Fitting a minibinder to the mixed surface of a Panacea domain

A surface that mixes aromatic, aliphatic and charged side chains poses a double problem for a binder. Covering nonpolar groups releases water and favors association, but any polar group buried along with them needs a new partner. The antitoxin SocA-like Panacea domain-containing protein from Mycoplasmatota presented such a site, spread across helices and loops.

Target sequence: MIMYKKYSYKDISDWFLAKESMTHKKLQKLTYYAEAWSWALLKHGILNDTAFQAWIHGPVSPELWEVYKNYGWNDIPKKDLRNDYLFDEKTLDVLDAVWTTYGQKSGYELECLSHSEDPWKKARNGLLEFQPSNNVINSEDMKIYYISIYNGD

The starting design was a 66-residue minibinder that met this site with a long first helix, a loop and a second helix.

Starting sequence: MSLSEYHKKANKDFQENMRELLKEFFSYIIRVYEEAKKHGLLEDGPDPQLFGIERSAKDGEEFLKQ

This is the structural model for those sequences.
Amino acid sequence: MIMYKKYSYKDISDWFLAKESMTHKKLQKLTYYAEAWSWALLKHGILNDTAFQAWIHGPVSPELWEVYKNYGWNDIPKKDLRNDYLFDEKTLDVLDAVWTTYGQKSGYELECLSHSEDPWKKARNGLLEFQPSNNVINSEDMKIYYISIYNGD
Amino acid sequence: MSLSEYHKKANKDFQENMRELLKEFFSYIIRVYEEAKKHGLLEDGPDPQLFGIERSAKDGEEFLKQ
Repeated sequence: MIMYKKYSYKDISDWFLAKESMTHKKLQKLTYYAEAWSWALLKHGILNDTAFQAWIHGPVSPELWEVYKNYGWNDIPKKDLRNDYLFDEKTLDVLDAVWTTYGQKSGYELECLSHSEDPWKKARNGLLEFQPSNNVINSEDMKIYYISIYNGD
Repeated sequence: MSLSEYHKKANKDFQENMRELLKEFFSYIIRVYEEAKKHGLLEDGPDPQLFGIERSAKDGEEFLKQ
């Protein structure tokens, strides 16, 4: 029996905040890409206490939203202490790759990108553009799409 | 090769297309803002998914003028 380690959205998002101060919008997308790329590269998710929903702006963890919603457009402060010790090696490899790939993009750029990709679009199928939705983004759709990007499709 | 090196290679085409993607994204945001405004959805405690839509639409209008 294989048991995969999974982590709280708080621990994963804190890993990114230990890198830099950033907006809530950027933090949501980096955390989304950590989960999405885990499905593509590890064949399982890494989060145990949230799922991303297909909101109007793109993928959002509602639990992470509740923690940081009062920051509005302001930057969330950088965390003083790194939490690398919480994660196994394969998870750290994914987090490092996500940071290297996306960490220099703005919140708008990441929102635009995730909004343009198949996992979000498929979860929005049949909805009006301004219609709110709590539809969960399908993990198999993430796996398929991000594998295709990894392979250069 | 490290995983991060793989991600860097995969993203080269992404960087070349980002401006066009942003134009499409901001056009979408502006449409959402106008429809939500027309239907009165920005009043009386709007849905969290419309948070900041007016500011995002204004930023989008500025971007599209460039």

Each candidate carried one or more mutations of the parent, the best design up to that point. All structures, and every gain, loss or lack of change in affinity, were estimated by computation rather than measured.

1. S4T, Y28F and F51Y together gave a large predicted loss of affinity. The candidate could not be placed reliably on the target, so its contacts were unknown. In the parent, binder Y28 had hydrogen-bonded to the backbone of target I56 and E129, which a phenylalanine side chain cannot do. That was a plausible cause, but it could not be separated from the new hydroxyl at binder position 51 or the threonine at position 4.

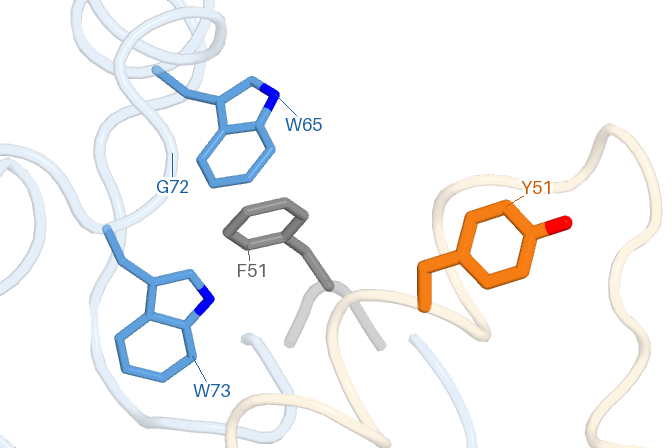
F51Y is overlaid on the parent's pose near target W65, G72 and W73, with the old side chain gray, the new one orange and target residues blue. Only one of the repeated predictions is pictured each time, with dashes for its possible hydrogen bonds; the text counts only contacts that most of the models share.

2. With L3N, L21W and R55M, predicted affinity decreased. Binder L3 had rested against target L41 and A97, whereas the asparagine hydrogen-bonded to target T100. Binder W21 met target C112 and S116 more fully, and binder M55 stayed against target W73, but binder Y28 lost its hold on target I56. The lost contacts may have outweighed the new ones, and the starting design remained the parent.

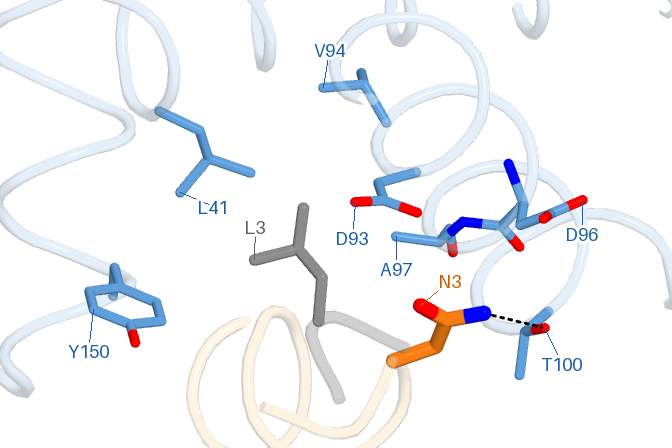
L3N is shown with target L41, A97, T100 and Y150.

3. The candidate carrying E35Y and Q49N was predicted to bind more tightly and became the parent. Binder Y35 lay against target F130 as the glutamate had, and its ring was probably a better partner for that aromatic side chain. Binder N49 kept the hydrogen bonds to the backbone of target I56 and S133, although the shorter amide no longer reached target N134. Neither mutation could be credited alone.

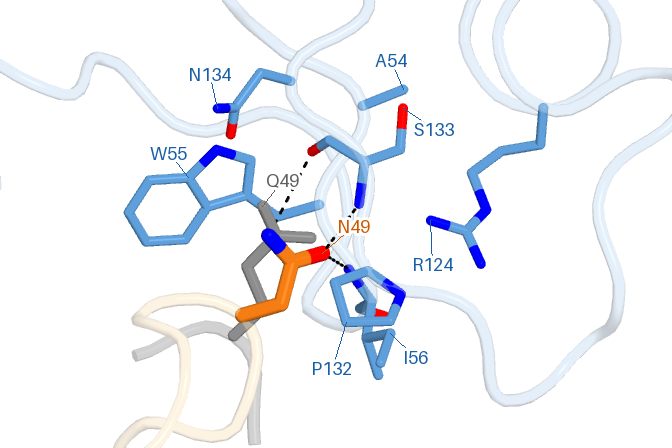
Q49N is shown among target W55, I56, P132, S133 and N134.

4. Y6K, H7L and F25Y produced a predicted gain, and all were carried forward. Binder L7 gave up the histidine's hydrogen bond to target T101 but touched target W37 and Y150 as well as A97 and T101, a largely nonpolar setting suited to leucine. Binder K6 retained only target Y150 from the tyrosine's partners. Binder Y25 stayed against target C112 and H115 and added a hydrogen bond to target E111. Better burial and the new hydroxyl could both have contributed.

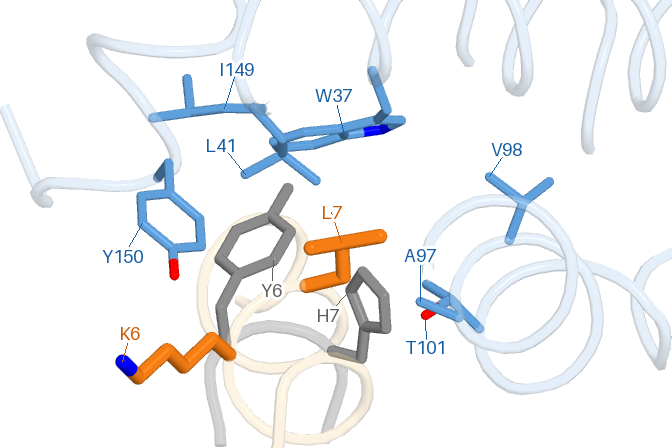
H7L and Y6K are shown with target W37, A97, T101, I149 and Y150.

5. F14L left predicted affinity essentially unchanged and was not kept. Binder F14 had touched target C112 and L113, while leucine reached only L113. A smaller hydrophobic side chain apparently sufficed at this point along the first helix.

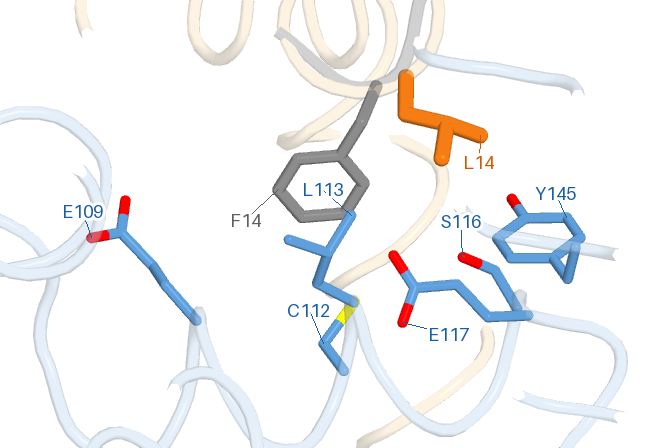
F14L is shown near target E109, C112, L113 and S116.

6. Predicted affinity increased with Q15D, which joined the parent. The binder's glutamine had hydrogen-bonded to target K105, and aspartate formed a salt bridge with the same lysine. As the only mutation, it accounted for the gain, most likely by giving a positive charge on the target a negative partner.

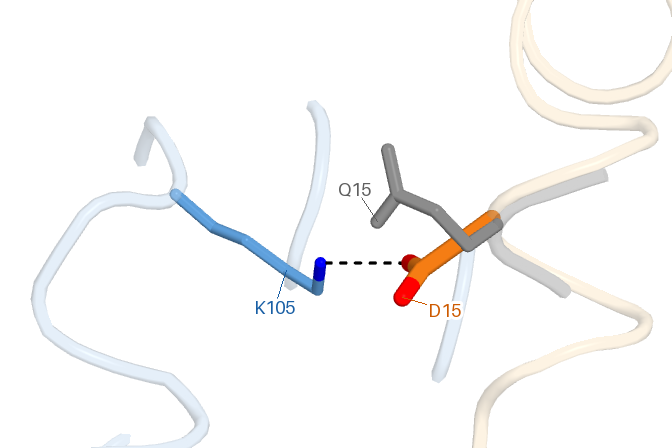
Q15D is shown beside target K105.

7. L7F with L22M made no appreciable difference to predicted affinity, and the parent was retained. Binder F7 kept the leucine's partners and also reached target L41 and V98. Binder M22 extended to target Y108 while remaining against E109 and C112. Both sites seemed to accommodate other hydrophobic side chains, but wider contact brought no net benefit, perhaps because the binder's second helix lost touch with target H57.

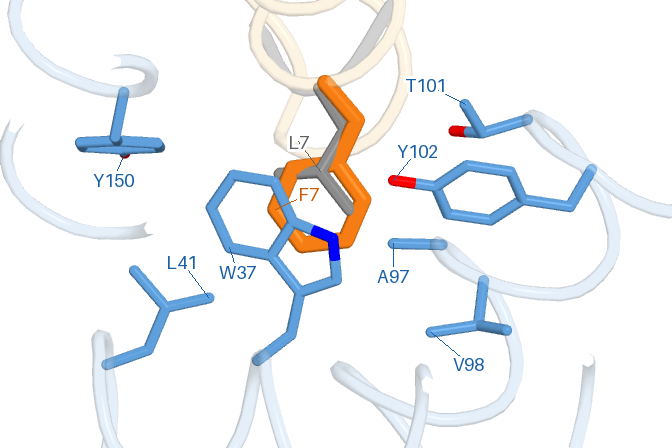
L7F is shown among target W37, L41, A97, V98, T101 and Y150.

8. L7H, a return to the starting residue, caused a large predicted loss. The histidine touched target T101 and Y102 but gave up target W37, A97 and Y150, which leucine had covered. Together with the tolerance for phenylalanine, this suggested that the patch preferred a nonpolar side chain to a polar imidazole. It also supported a role for H7L in the gain of candidate 4.

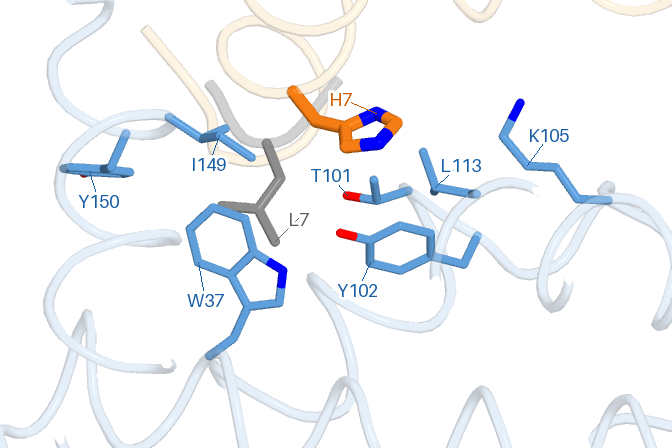
L7H is shown with target W37, T101, Y102 and Y150.

9. The candidate with S4Q and I53K was predicted to bind far more weakly. In the parent, binder S4 sat against target A97 and T100, and binder I53, on the second helix, against target H57. No dependable arrangement of the new complex emerged, so contacts could not show whether the longer glutamine or the charged lysine was responsible.

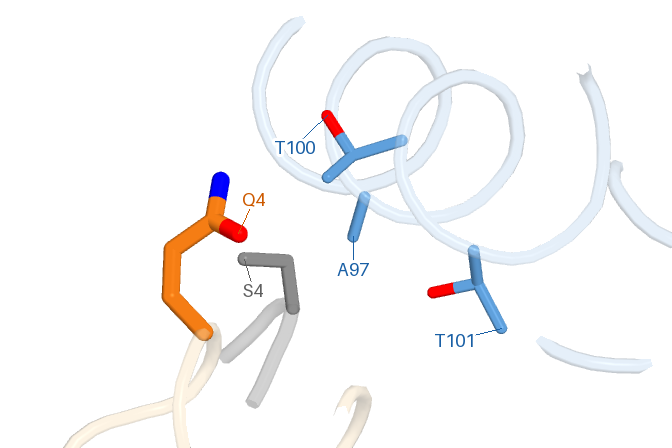
S4Q is overlaid on the parent's pose beside target A97, T100 and T101.

10. Y25R and R55Y sharply decreased predicted affinity. Binder R25 hydrogen-bonded to target H115 but lost the tyrosine's contact and hydrogen bond with target E111, forming no salt bridge despite their opposite charges. Binder Y55 left target W73 and only grazed target Y108. Arginine can lie favorably against a tryptophan ring, so either mutation may have removed a useful interaction.

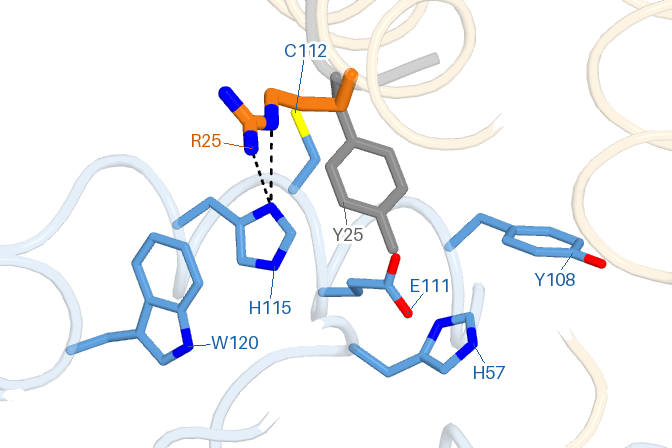
Y25R is shown with target Y108, E111, C112 and H115.

11. A large predicted loss followed F26E and N49D. Binder E26 hydrogen-bonded to target Y108, but binder D59 lost its own bond to that tyrosine. In the loop, binder D49 gained hydrogen bonds to target H57 while letting go of target P132 and the S133 backbone. The new bonds may not have repaid the cost of stripping water from carboxylates placed where neutral side chains had been.

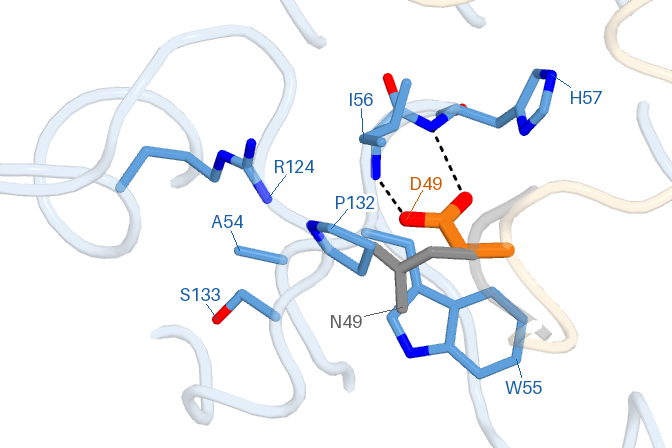
N49D is shown among target W55, I56, H57, P132 and S133.

12. Combining N11Y, F26I and V32R greatly decreased predicted affinity. Binder Y11 kept a hydrogen bond to target Y102 and added one to target E117, and binder R32 bonded to the backbone of target I56. However, binder I26 made no lasting contact where phenylalanine had covered target Y108. Losing that aromatic pairing, crowding position 11 or placing a charge between target I56 and F130 could each have outweighed the additions.

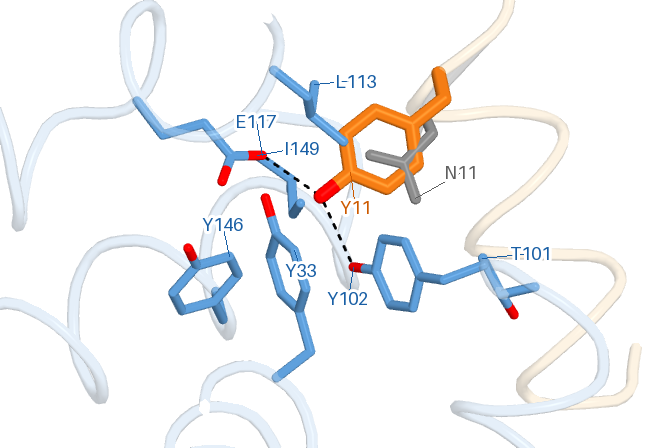
N11Y is shown with target T101, Y102, L113, E117 and I149.

13. With K8N and V32K, the binder was predicted to bind much more weakly. Binder N8 kept target T101 but lost T100. Binder K32 met target I56 and F130 just as valine had, though now with a charged side chain. As in candidate 12, a positive residue seemed ill suited to these nonpolar neighbors, although neither candidate isolated that change.

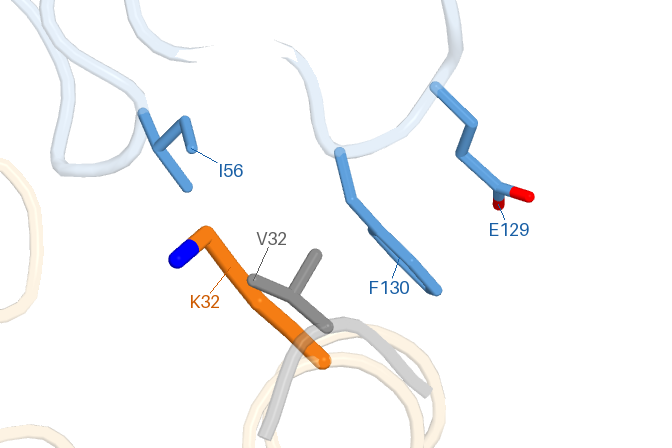
V32K is shown beside target I56, E129 and F130.

14. L3T and I29A led to a predicted loss. Binder L3 had spanned target L41, A97 and Y150, of which threonine retained only A97. Binder A29 lost the isoleucine's slight contact with target I56 and H57. Both mutations removed hydrophobic bulk, and the result agreed with candidate 2 in suggesting that a small polar residue served position 3 poorly.

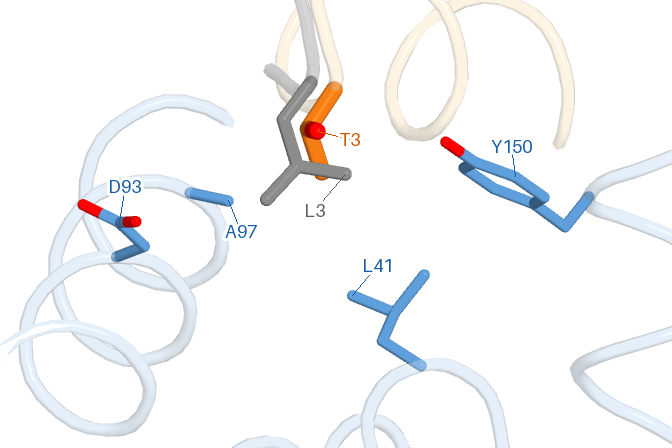
L3T is shown with target L41, D93, A97 and Y150.

15. For F51L with I53Y, predicted affinity decreased. Binder F51 had lain against target K69 and G72, whereas L51 engaged the target only through a backbone hydrogen bond to H57. Binder Y53 kept target H57 and added I56, which apparently did not make up for the missing ring in the loop.

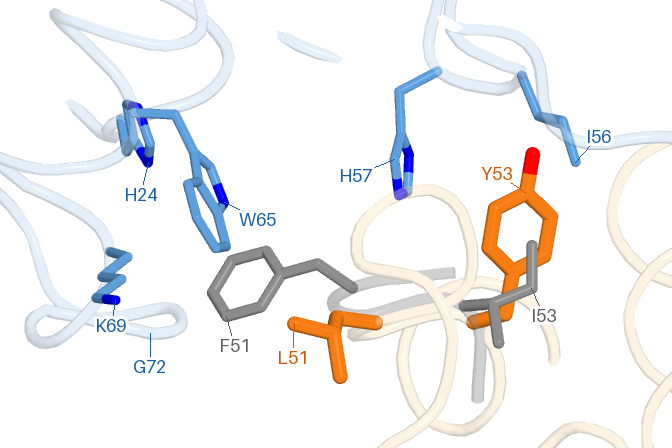
F51L and I53Y are shown with target I56, H57, W65, K69 and G72.

16. L50F was about neutral for predicted affinity and was not adopted. Binder L50 had only brushed target I56, while phenylalanine settled against target I56 and P132. Meanwhile, binder I53 and S56 lost their contacts with target H57, which may have offset the added burial.

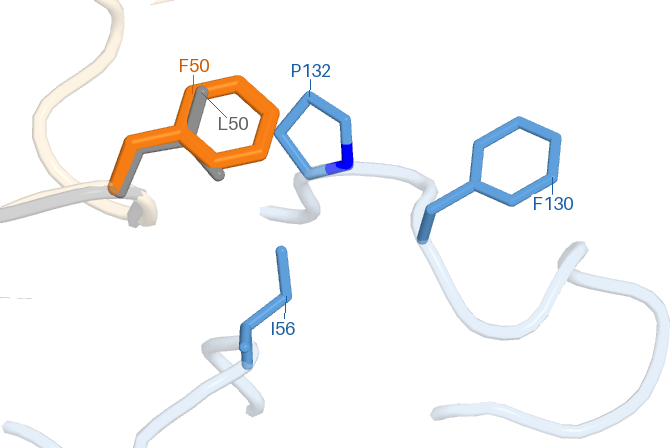
L50F is shown near target I56, F130 and P132.

The best design overall was candidate 6, which carried Y6K, H7L, Q15D, F25Y, E35Y and Q49N. It was predicted to bind far more tightly than the starting design, and its interface was modelled with confidence.

Final sequence: MSLSEKLKKANKDFDENMRELLKEYFSYIIRVYEYAKKHGLLEDGPDPNLFGIERSAKDGEEFLKQ

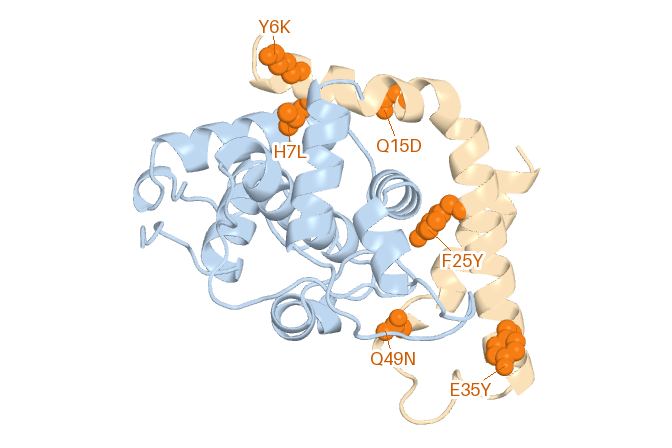
The final complex is shown with the target pale blue, the binder pale orange and the side chains that differ from the start as orange spheres.

The predictions favored a first helix that matched the target's changing chemistry along its length. The clearest preferences were for a nonpolar residue at binder position 7, leucine or probably phenylalanine, against target W37, A97 and Y150, and for aspartate at binder position 15, opposite target K105. Binder positions 14, 22 and 50 tolerated other hydrophobic side chains without a predicted gain.

Evidence from combined mutations was less certain. It favored binder L3 against target L41, binder Y25 bonded to target E111, and binder F26 against target Y108. Farther along, it favored the hydroxyl of binder Y28 at the backbone of target E129, with binder V32 and Y35 covering target F130. Beyond the first helix, the better designs placed a neutral amide at binder position 49 against the backbone of target I56 and S133, binder F51 against target K69 and G72, and binder R55 against target W73.

The predictions disfavored histidine at binder position 7 and, more tentatively, small polar residues at position 3, positive charges at 25 and 32, and negative charges at 26 and 49. Added contacts and hydrogen bonds alone were a poor guide to predicted affinity, which tended to be highest when the target's nonpolar patches stayed covered and the binder's polar groups met complementary partners.